# Reading a nanobody interface, variant by variant

The target is a PCC domain-containing protein from Glycomycetaceae, or possibly one domain of it: MSLDRHRRNDMLALEIRDAELLTELAEQLKEKGIDRAALSVIGGVDSFTIITMSALSAEDRNEYAYDQPAELTGTGELVDGELHVHVSCGLEGGKARVGHLKEAHVRTWFAKVHVTPL

The starting binder is a nanobody of 126 residues: QVQLVESGGGLVQAGGSLRLSCAASGRTDSVNAVGWFRQAPGKEREIVGAILFDERAMYYADSVRGRVTISRDYAQNTVYLQMNSLKPEDTAVYYCAASLSPEVPSMIKEEEYVYWGQGTQVTVSS

Folding the sequences together gives this model.
């Protein structure tokens, strides 16, 4: 008997529109009774804020807020109801800004989150 | 040839709020970033945060993130630093400065800022 059969049947796809990505994702996961999961994110966002460690100290966490649209991709986890998502955000001209996602606003397009409950 | 004038400093109680203004005049069309720096007595000047105009990006240092917001009034050539939940350790002279640099990594480097204001004192009483 293969454990893979159960894991394939448990995967979900969630859609986020007209919302702050992490807040809405947390609400949808809670509604489905999911408190532990692996996450994969793809979407279009109108603005985003990321946090990075300082080059001088990993304990110092700097914040960068971008008031511009982006192609967002990310991977993350849900542990005990807490979301942790790291993203790469593609900007005009093919630039990338990467870090720990603090927030992202979905308005023009949408985001999809593929969820593997654990 | 850019002149910067800070305003809005003063005495405030711990836990309070203050909004600083950085008004720019002169040849401002070449300015791409405004940074806010502070210097407490006996300490080195440090960046608080910055705004890069072209990329519409705002940077906030760890010591102030979550407590400050930087915004721009394009019509008045003014950049604001809104400070909330002030602590006695925020007591310092605050400077705004302007840079021609177009990139995010450059916006946190003090040496990239070529025009400086005279500074405004912020004093946070305990």
């Amino acid at each position: 008997m293969s454990l893979d059969r159960h894991r394939r049947n448990d995967m979900l796809a969630l859609e986020i529109r007209d919302a702050e990505l992490l807040t809405e994702l947390a609400e949808q996961l809670k509604e489905k009774g999911i408190d532990r999961a692996a996450l994969s994110v793809i979407g279009g966002v109108d603005s985003f804020t990321i946090i990075t460690m300082s080059a001088l100290s990993a304990e110092d966490r700097n914040e960068y807020a971008y008031d511009q649209p982006a192609e967002l991709t990310g991977t993350g986890e849900l542990v005990d109801g807490e979301l942790h998502v790291h993203v790469s955000c593609g900007l005009e001209g093919g630039k990338a800004r990467v870090g720990h996602l603090k927030e992202a606003h979905v308005r023009t397009w949408f985001a999809k989150v593929h969820v593997t409950p654990l | 040839q850019v002149q910067l004038v800070e305003s809005g400093g003063g005495l405030v109680q711990a836990g309070g709020s203050l909004r600083l203004s950085c008004a720019a005049s002169g040849r401002t069309d070449s300015v791409n970033a405004v940074g806010w720096f502070r210097q407490a007595p006996g300490k080195e000047r440090e960046i608080v945060g910055a705004i890069l105009f072209d990329e519409r990006a705002m940077y906030y240092a760890d010591s102030v993130r979550g407590r400050v917001t930087i915004s721009r009034d394009y019509a008045q050539n003014t950049v604001y630093l809104q400070m909330n939940s002030l602590k006695p350790e925020d007591t310092a002279v605050y400077y705004c400065a302007a840079s021609l640099s177009p990139e995010v990594p450059s916006m946190i480097k003090e040496e990239e800022y070529v025009y400086w204001g005279q500074g405004t004192q912020v004093t946070v009483s305990s």

The site centres on a target strand running from Asp60 to Tyr66, followed by loop residues Asp67 and Gln68, with the basic Lys95 and Arg97 nearby. The binder's CDR2 and adjoining framework lie along this strand, pairing backbone to backbone, while Val104 of CDR3 rests against the target's Tyr64. Numbering is sequential along each chain and follows no antibody scheme.

Nothing here is measured experimentally: every structure and binding effect is a computational prediction. Substitutions are always in the binder, and each variant is built on and compared with the incumbent, the leading design at that moment.

## 1. p.Glu55Leu/p.Arg56Asn

Does p.Glu55Leu/p.Arg56Asn weaken the binder's hold on the target? Yes, the predicted hold is greatly reduced.

In the starting CDR2, Glu55 forms salt bridges with the target's Lys95 and Arg97, and Arg56 with its Asp67. Neutral leucine and asparagine can make no such pairs, which may explain the loss. The variant has no reliable placement on the target, so its contacts are unknown.

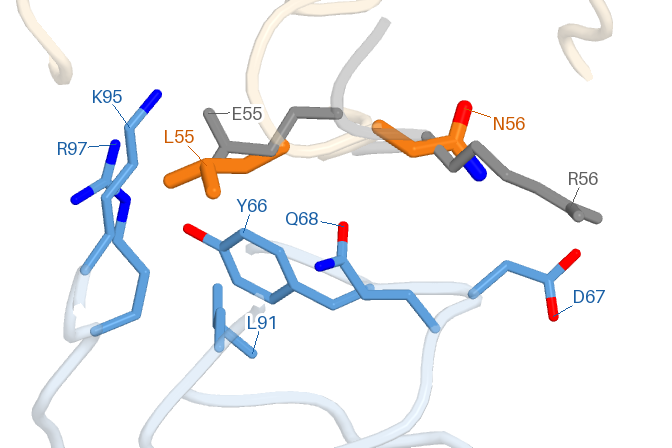
Close-up of p.Glu55Leu/p.Arg56Asn near Asp67, Lys95 and Arg97, with old side chains gray, new ones orange and target residues blue. In every panel, a dashed line is a polar contact in that particular model; some don't hold up in repeat predictions, and the text doesn't count them.

## 2. p.Glu55Gln/p.Val104Thr

How does p.Glu55Gln/p.Val104Thr change affinity? It is predicted to lower it sharply.

Both substitutions roughly preserve shape. Glutamine, however, lacks the charge that pairs with the target's Lys95 and Arg97, and threonine adds a hydroxyl where valine meets the target's Tyr64 ring. No trustworthy complex emerges, and either change could be responsible.

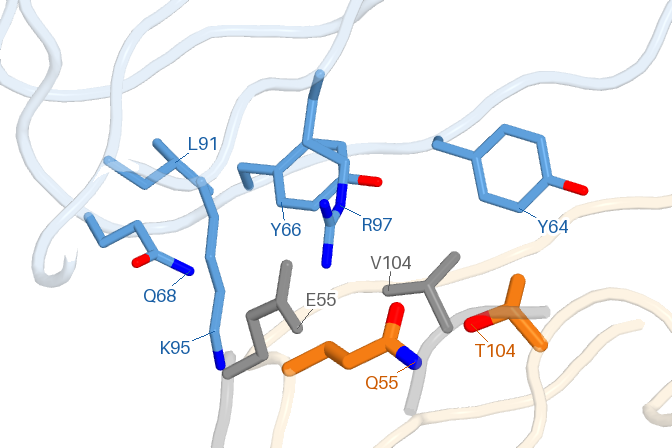
The p.Glu55Gln/p.Val104Thr substitutions with the target's Tyr64, Lys95 and Arg97.

## 3. p.Arg56Lys/p.Tyr59Asn

What affinity change is expected for p.Arg56Lys/p.Tyr59Asn? A large decrease.

Lysine keeps the positive charge facing the target's Asp67, but lacks arginine's broad guanidinium group for hydrogen bonding. Asparagine removes the CDR2 ring that lies against the target's Asn62 and Tyr64. Both losses are plausible causes, though the binding mode is too uncertain to inspect.

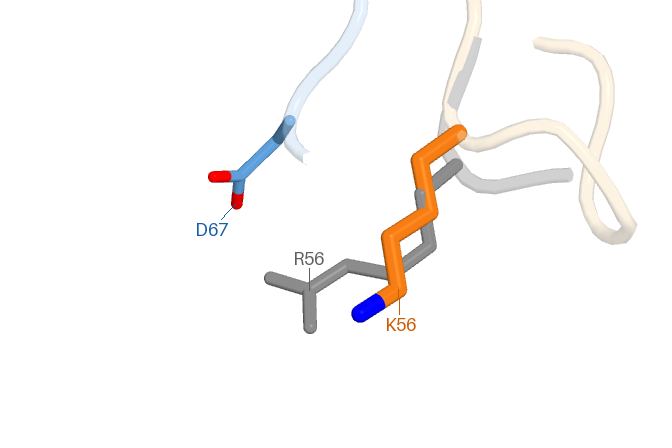
The p.Arg56Lys substitution beside the target's Asp67.

## 4. p.Glu55Tyr/p.Arg56Phe

Where does p.Glu55Tyr/p.Arg56Phe stand relative to the incumbent? Far behind in predicted binding.

Aromatic rings offer plenty of surface, but here they replace the charges that complement the target's Lys95, Arg97 and Asp67. The model finds no convincing arrangement, suggesting that bulk is a poor exchange for those charges.

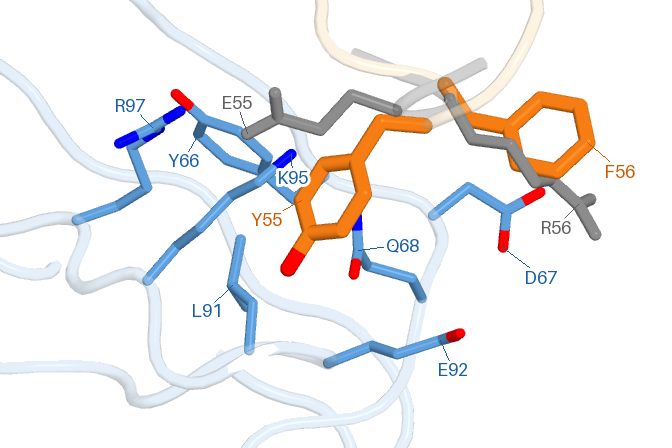
The p.Glu55Tyr/p.Arg56Phe variant laid onto the earlier design's pose, near the target's Asp67, Lys95 and Arg97.

## 5. p.Glu55Ile/p.Arg56His/p.Tyr59Leu

Should p.Glu55Ile/p.Arg56His/p.Tyr59Leu be avoided? As a combination, yes: predicted binding drops steeply.

Isoleucine cannot pair with the target's basic residues, histidine is a short and mostly neutral partner for its Asp67, and leucine removes the ring beside its Tyr64. With no dependable structure, we cannot divide the blame. The starting design remains the incumbent.

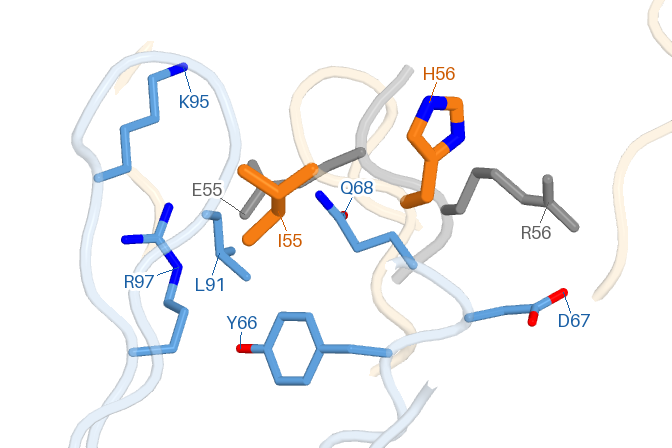
The p.Glu55Ile/p.Arg56His substitutions with the target's Asp67, Lys95 and Arg97.

## 6. p.Met58Tyr/p.Val104Asp

What does p.Met58Tyr/p.Val104Asp do to recognition of the target? Predicted recognition improves, and this variant becomes the incumbent.

Tyr58 keeps methionine's backbone hydrogen bond with the target's Ala65. Asp104 gives up valine's contact with the target's Tyr64, instead nestling against Tyr66 and Arg97, with a hydrogen bond to the first and a salt bridge to the second. The binder's Arg65 also gains contact with the target's Ile51. An acid beside a basic patch is the likelier source of the gain, although neither substitution is tested alone.

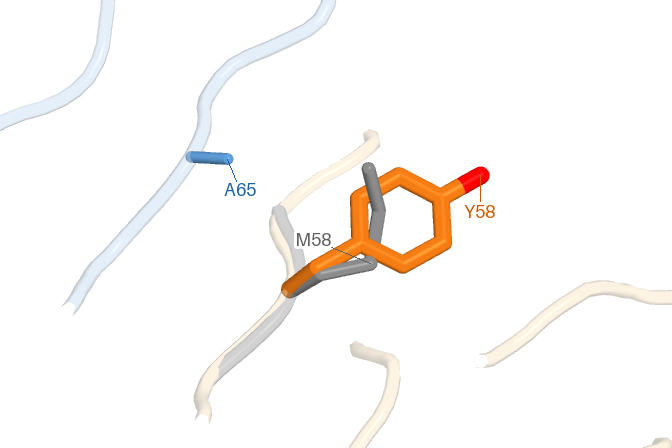
The p.Met58Tyr substitution beside the target's Ala65.

## 7. p.Ala57Val/p.Tyr59Leu

Does p.Ala57Val/p.Tyr59Leu loosen the binder's hold? No, the predicted hold becomes firmer, and both substitutions carry forward.

Like alanine, Val57 sits against the target's Tyr66, but it offers more nonpolar surface, and its branched shape suits a strand. Leu59 still meets the target's Tyr64, while losing the contact and hydrogen bond that tyrosine makes with Asn62 in the previous incumbent. Better hydrophobic fit may outweigh that loss.

Notice that the binder's Glu55 also loses its salt bridges, so they appear dispensable, at least with Asp104 present. And leucine at 59, part of the fifth variant, is evidently acceptable in this setting.

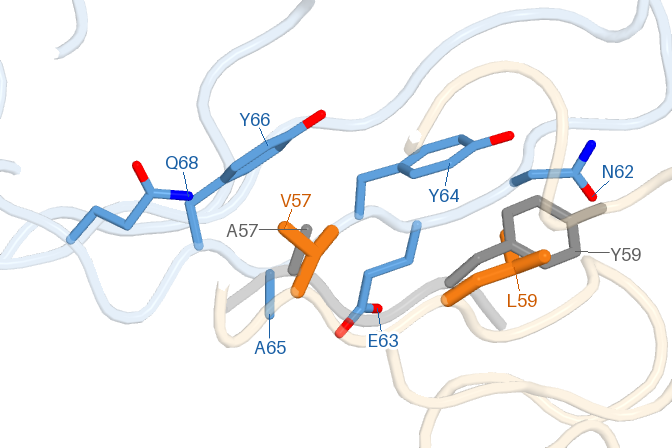
The p.Ala57Val/p.Tyr59Leu substitutions with the target's Asn62, Tyr64 and Tyr66.

## 8. p.Arg56Phe/p.Asp104Leu

How does p.Arg56Phe/p.Asp104Leu affect affinity? It probably lowers it, by the model's estimate.

Phe56 keeps the backbone bond and contact with the target's Asp67, but forfeits the salt bridge. Leu104 lies against the target's Tyr64 and Arg97, without aspartate's hydrogen bond or charge pairing. The binder's Glu55 regains its salt bridges and Val57 reaches the target's Tyr64, apparently without making up the difference.

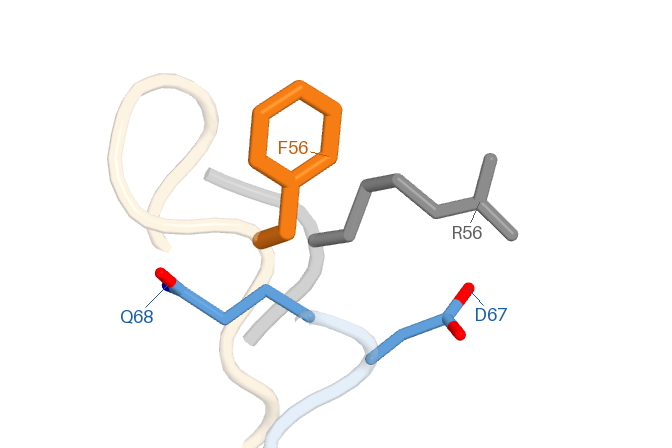
The p.Arg56Phe substitution with the target's Asp67 and Gln68.

## 9. p.Arg56Tyr/p.Val57Leu/p.Asp104Glu

What affinity change should we expect from p.Arg56Tyr/p.Val57Leu/p.Asp104Glu? A large predicted decrease.

Tyr56 loses the salt bridge to the target's Asp67, while Leu57 spreads across its Tyr64 and Tyr66. Glu104 still pairs with the target's Arg97, but no longer touches or hydrogen-bonds to Tyr66, and Glu55 recovers its link to the target's Lys95. Side-chain length may matter at 104 as well as charge, though the loss of arginine clouds the comparison.

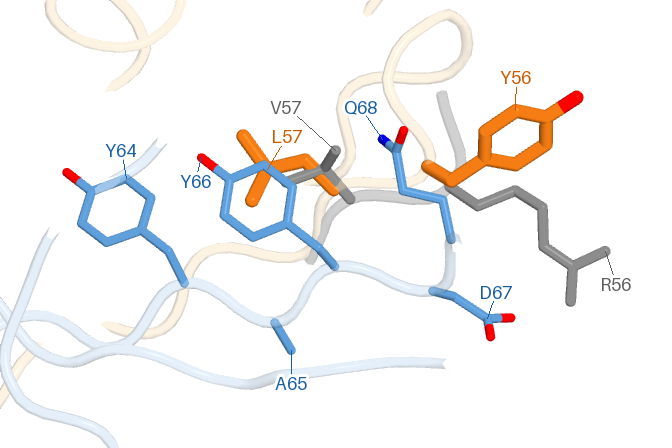
The p.Arg56Tyr/p.Val57Leu substitutions with the target's Tyr64, Tyr66 and Asp67.

## 10. p.Val57Thr/p.Ile108Met

Where does p.Val57Thr/p.Ile108Met stand against the incumbent? Its computed binding falls far behind.

Thr57 stays against the target's Tyr66 and adds a hydrogen bond to Gln68. In CDR3, Ile108 only grazes the target's Asn62 and Tyr64, whereas methionine settles against Asn62. Elsewhere, the binder's Arg56 and Tyr60 lose their snug fit with the target's Asp67 and Glu63, respectively. Binder Arg65 gains a salt bridge to that glutamate but approaches the target's like-charged Lys102. The new contacts may come at the expense of fit along the strand.

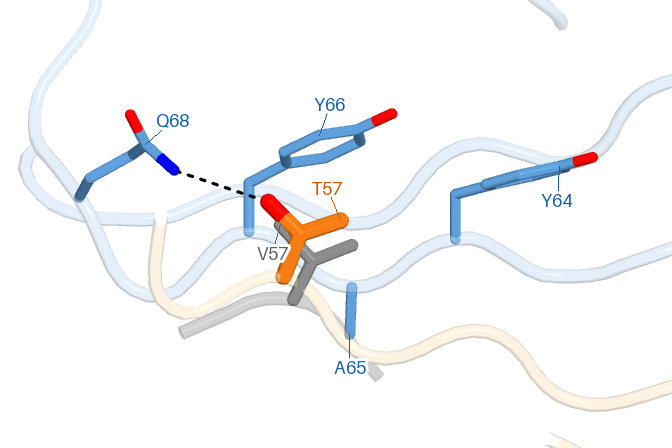
The p.Val57Thr substitution with the target's Tyr66 and Gln68.

## 11. p.Arg56His/p.Val57Ser/p.Asp104Leu

Is p.Arg56His/p.Val57Ser/p.Asp104Leu one to avoid? Yes, modelled binding drops heavily.

His56 retains only the backbone bond to the target's Asp67. Ser57 and Leu104 both touch the target's Tyr66, but serine offers little nonpolar surface, and leucine lacks aspartate's hydrogen bond and salt bridge. The binder's Tyr60 also loosens against the target's Glu63. Restored Glu55 salt bridges and a contact between Leu59 and the target's Asn62 do not seem to compensate.

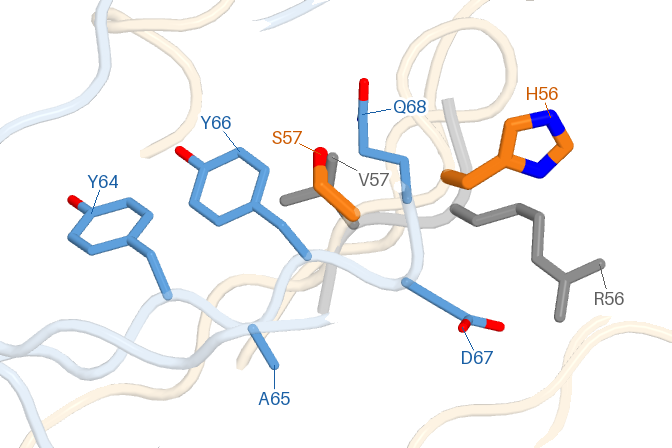
The p.Arg56His/p.Val57Ser substitutions with the target's Tyr66 and Asp67.

## 12. p.Val57Pro/p.Asp104Leu

What is the effect of p.Val57Pro/p.Asp104Leu on recognition? Predicted recognition suffers badly.

Proline restricts the backbone between binder residues 56 and 58, both of which pair with the target's backbone, so it may distort that alignment. Leucine again removes the acid facing the target's Arg97. These remain inferences, since the variant cannot be placed with any assurance.

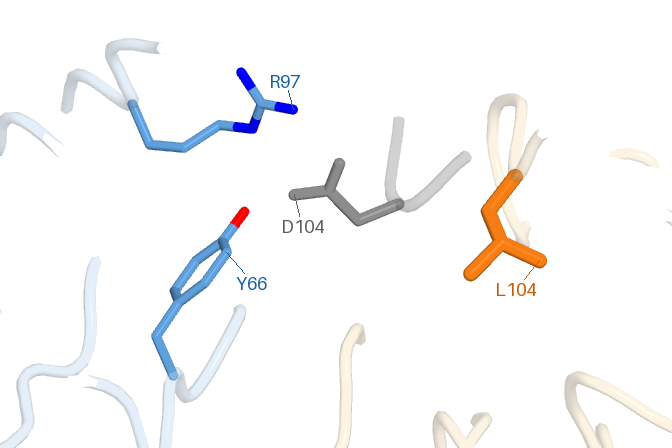
The p.Asp104Leu substitution near the target's Tyr66 and Arg97, with the variant laid onto the earlier design's pose.

## 13. p.Arg56Lys/p.Leu59Val

Does p.Arg56Lys/p.Leu59Val reduce the binder's hold? Yes, the predicted hold is much weaker.

Lys56 remains against the target's Asp67 and keeps the backbone bond, yet forms no salt bridge despite its charge. The shorter Val59 still touches the target's Tyr64. Further along, the framework's Asp62 loses its hydrogen bonds to the target's Arg61 and Asn62, and Arg65 loses its own to Arg61. Conservative substitutions can apparently unsettle both ends of the interface.

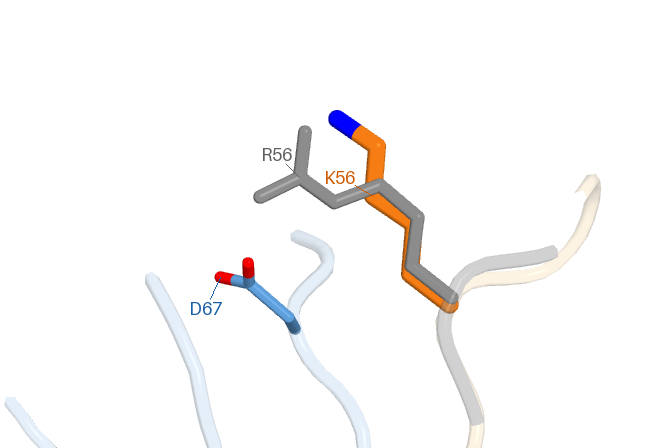
Close-up of p.Arg56Lys and the target's Asp67.

## 14. p.Arg56His/p.Leu59Phe/p.Asp104Trp

How does p.Arg56His/p.Leu59Phe/p.Asp104Trp change affinity? It is expected to lower it greatly.

Phe59 reaches the target's Asn62 as well as Tyr64. Trp104 lies against the target's Tyr64 and Arg97 and hydrogen-bonds to Tyr66, but cannot form a salt bridge. His56 again keeps only its backbone bond. Although Glu55 pairs with the target's Arg97 and Val57 gains contact with its Tyr64, extra surface seems unable to replace the charge pairs at 56 and 104.

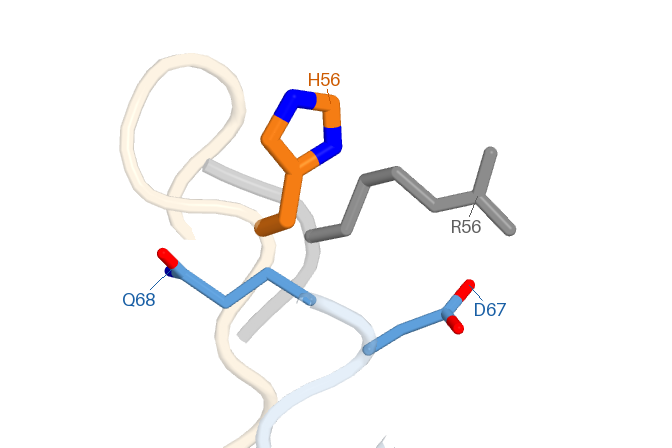
The p.Arg56His substitution with the target's Asp67 and Gln68.

## 15. p.Pro102Ser/p.Pro105Asp/p.Val114Ala

What affinity change is expected for p.Pro102Ser/p.Pro105Asp/p.Val114Ala? An increase, making this variant the incumbent.

All three positions lie in CDR3. Pro105 only brushes the target's Tyr64 and Arg97, Pro102 and Val114 make no lasting contact, and neither does any replacement. Direct contacts therefore do not explain the gain. Removing prolines might let the loop settle differently, and added negative charge might suit the target's basic patch.

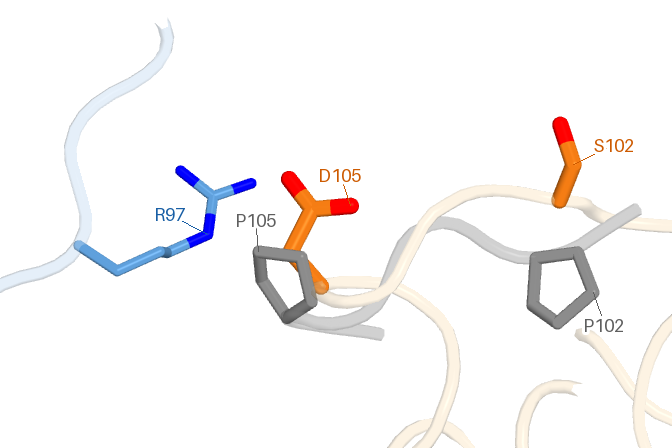
The p.Pro102Ser/p.Pro105Asp substitutions with the target's Arg97.

## What this target wants from a binder

The best design overall carries p.Ala57Val/p.Met58Tyr/p.Tyr59Leu/p.Pro102Ser/p.Val104Asp/p.Pro105Asp/p.Val114Ala. Its interface is modelled with confidence, and its predicted binding is far better than the starting design's.

Its sequence is: QVQLVESGGGLVQAGGSLRLSCAASGRTDSVNAVGWFRQAPGKEREIVGAILFDERVYLYADSVRGRVTISRDYAQNTVYLQMNSLKPEDTAVYYCAASLSSEDDSMIKEEEYAYWGQGTQVTVSS

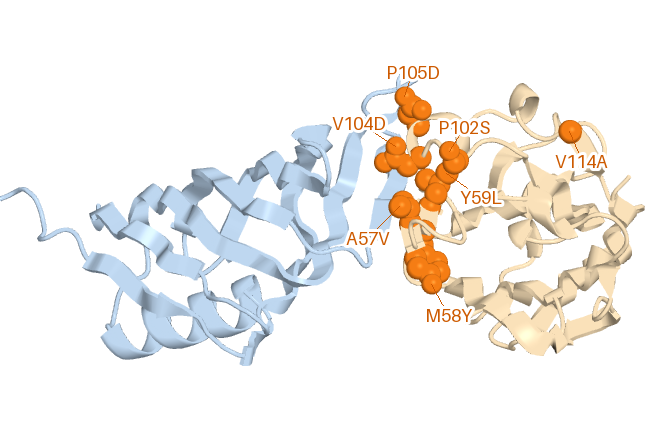
The whole final complex, with the target pale blue, the binder pale orange and side chains that differ from the start as orange spheres.

The predictions favor a binder that pairs along the target strand, with the backbones of Arg56, Tyr58 and Tyr60 meeting the target's Asp67, Ala65 and Glu63, respectively. The framework's Asp62 and Arg65 secure the end near the target's Arg61, despite some neighbouring like charges.

On that scaffold, they favor arginine at 56 for the target's Asp67, and aspartate at 104, which in the final model hydrogen-bonds to the target's Tyr66 and pairs with both Lys95 and Arg97. Between them, modest hydrophobic side chains suit the target's tyrosines: valine at 57 against Tyr66 and leucine at 59 against Tyr64. Glu55 is worth keeping, since every variant replacing it fares poorly, although it finally contributes only a backbone hydrogen bond to the target's Gln68.

The predictions discourage replacing Arg56, even with lysine, trading Asp104 for a longer or hydrophobic residue, and putting polar residues or proline at 57. Because substitutions always come in groups, these preferences are inferred from patterns across variants.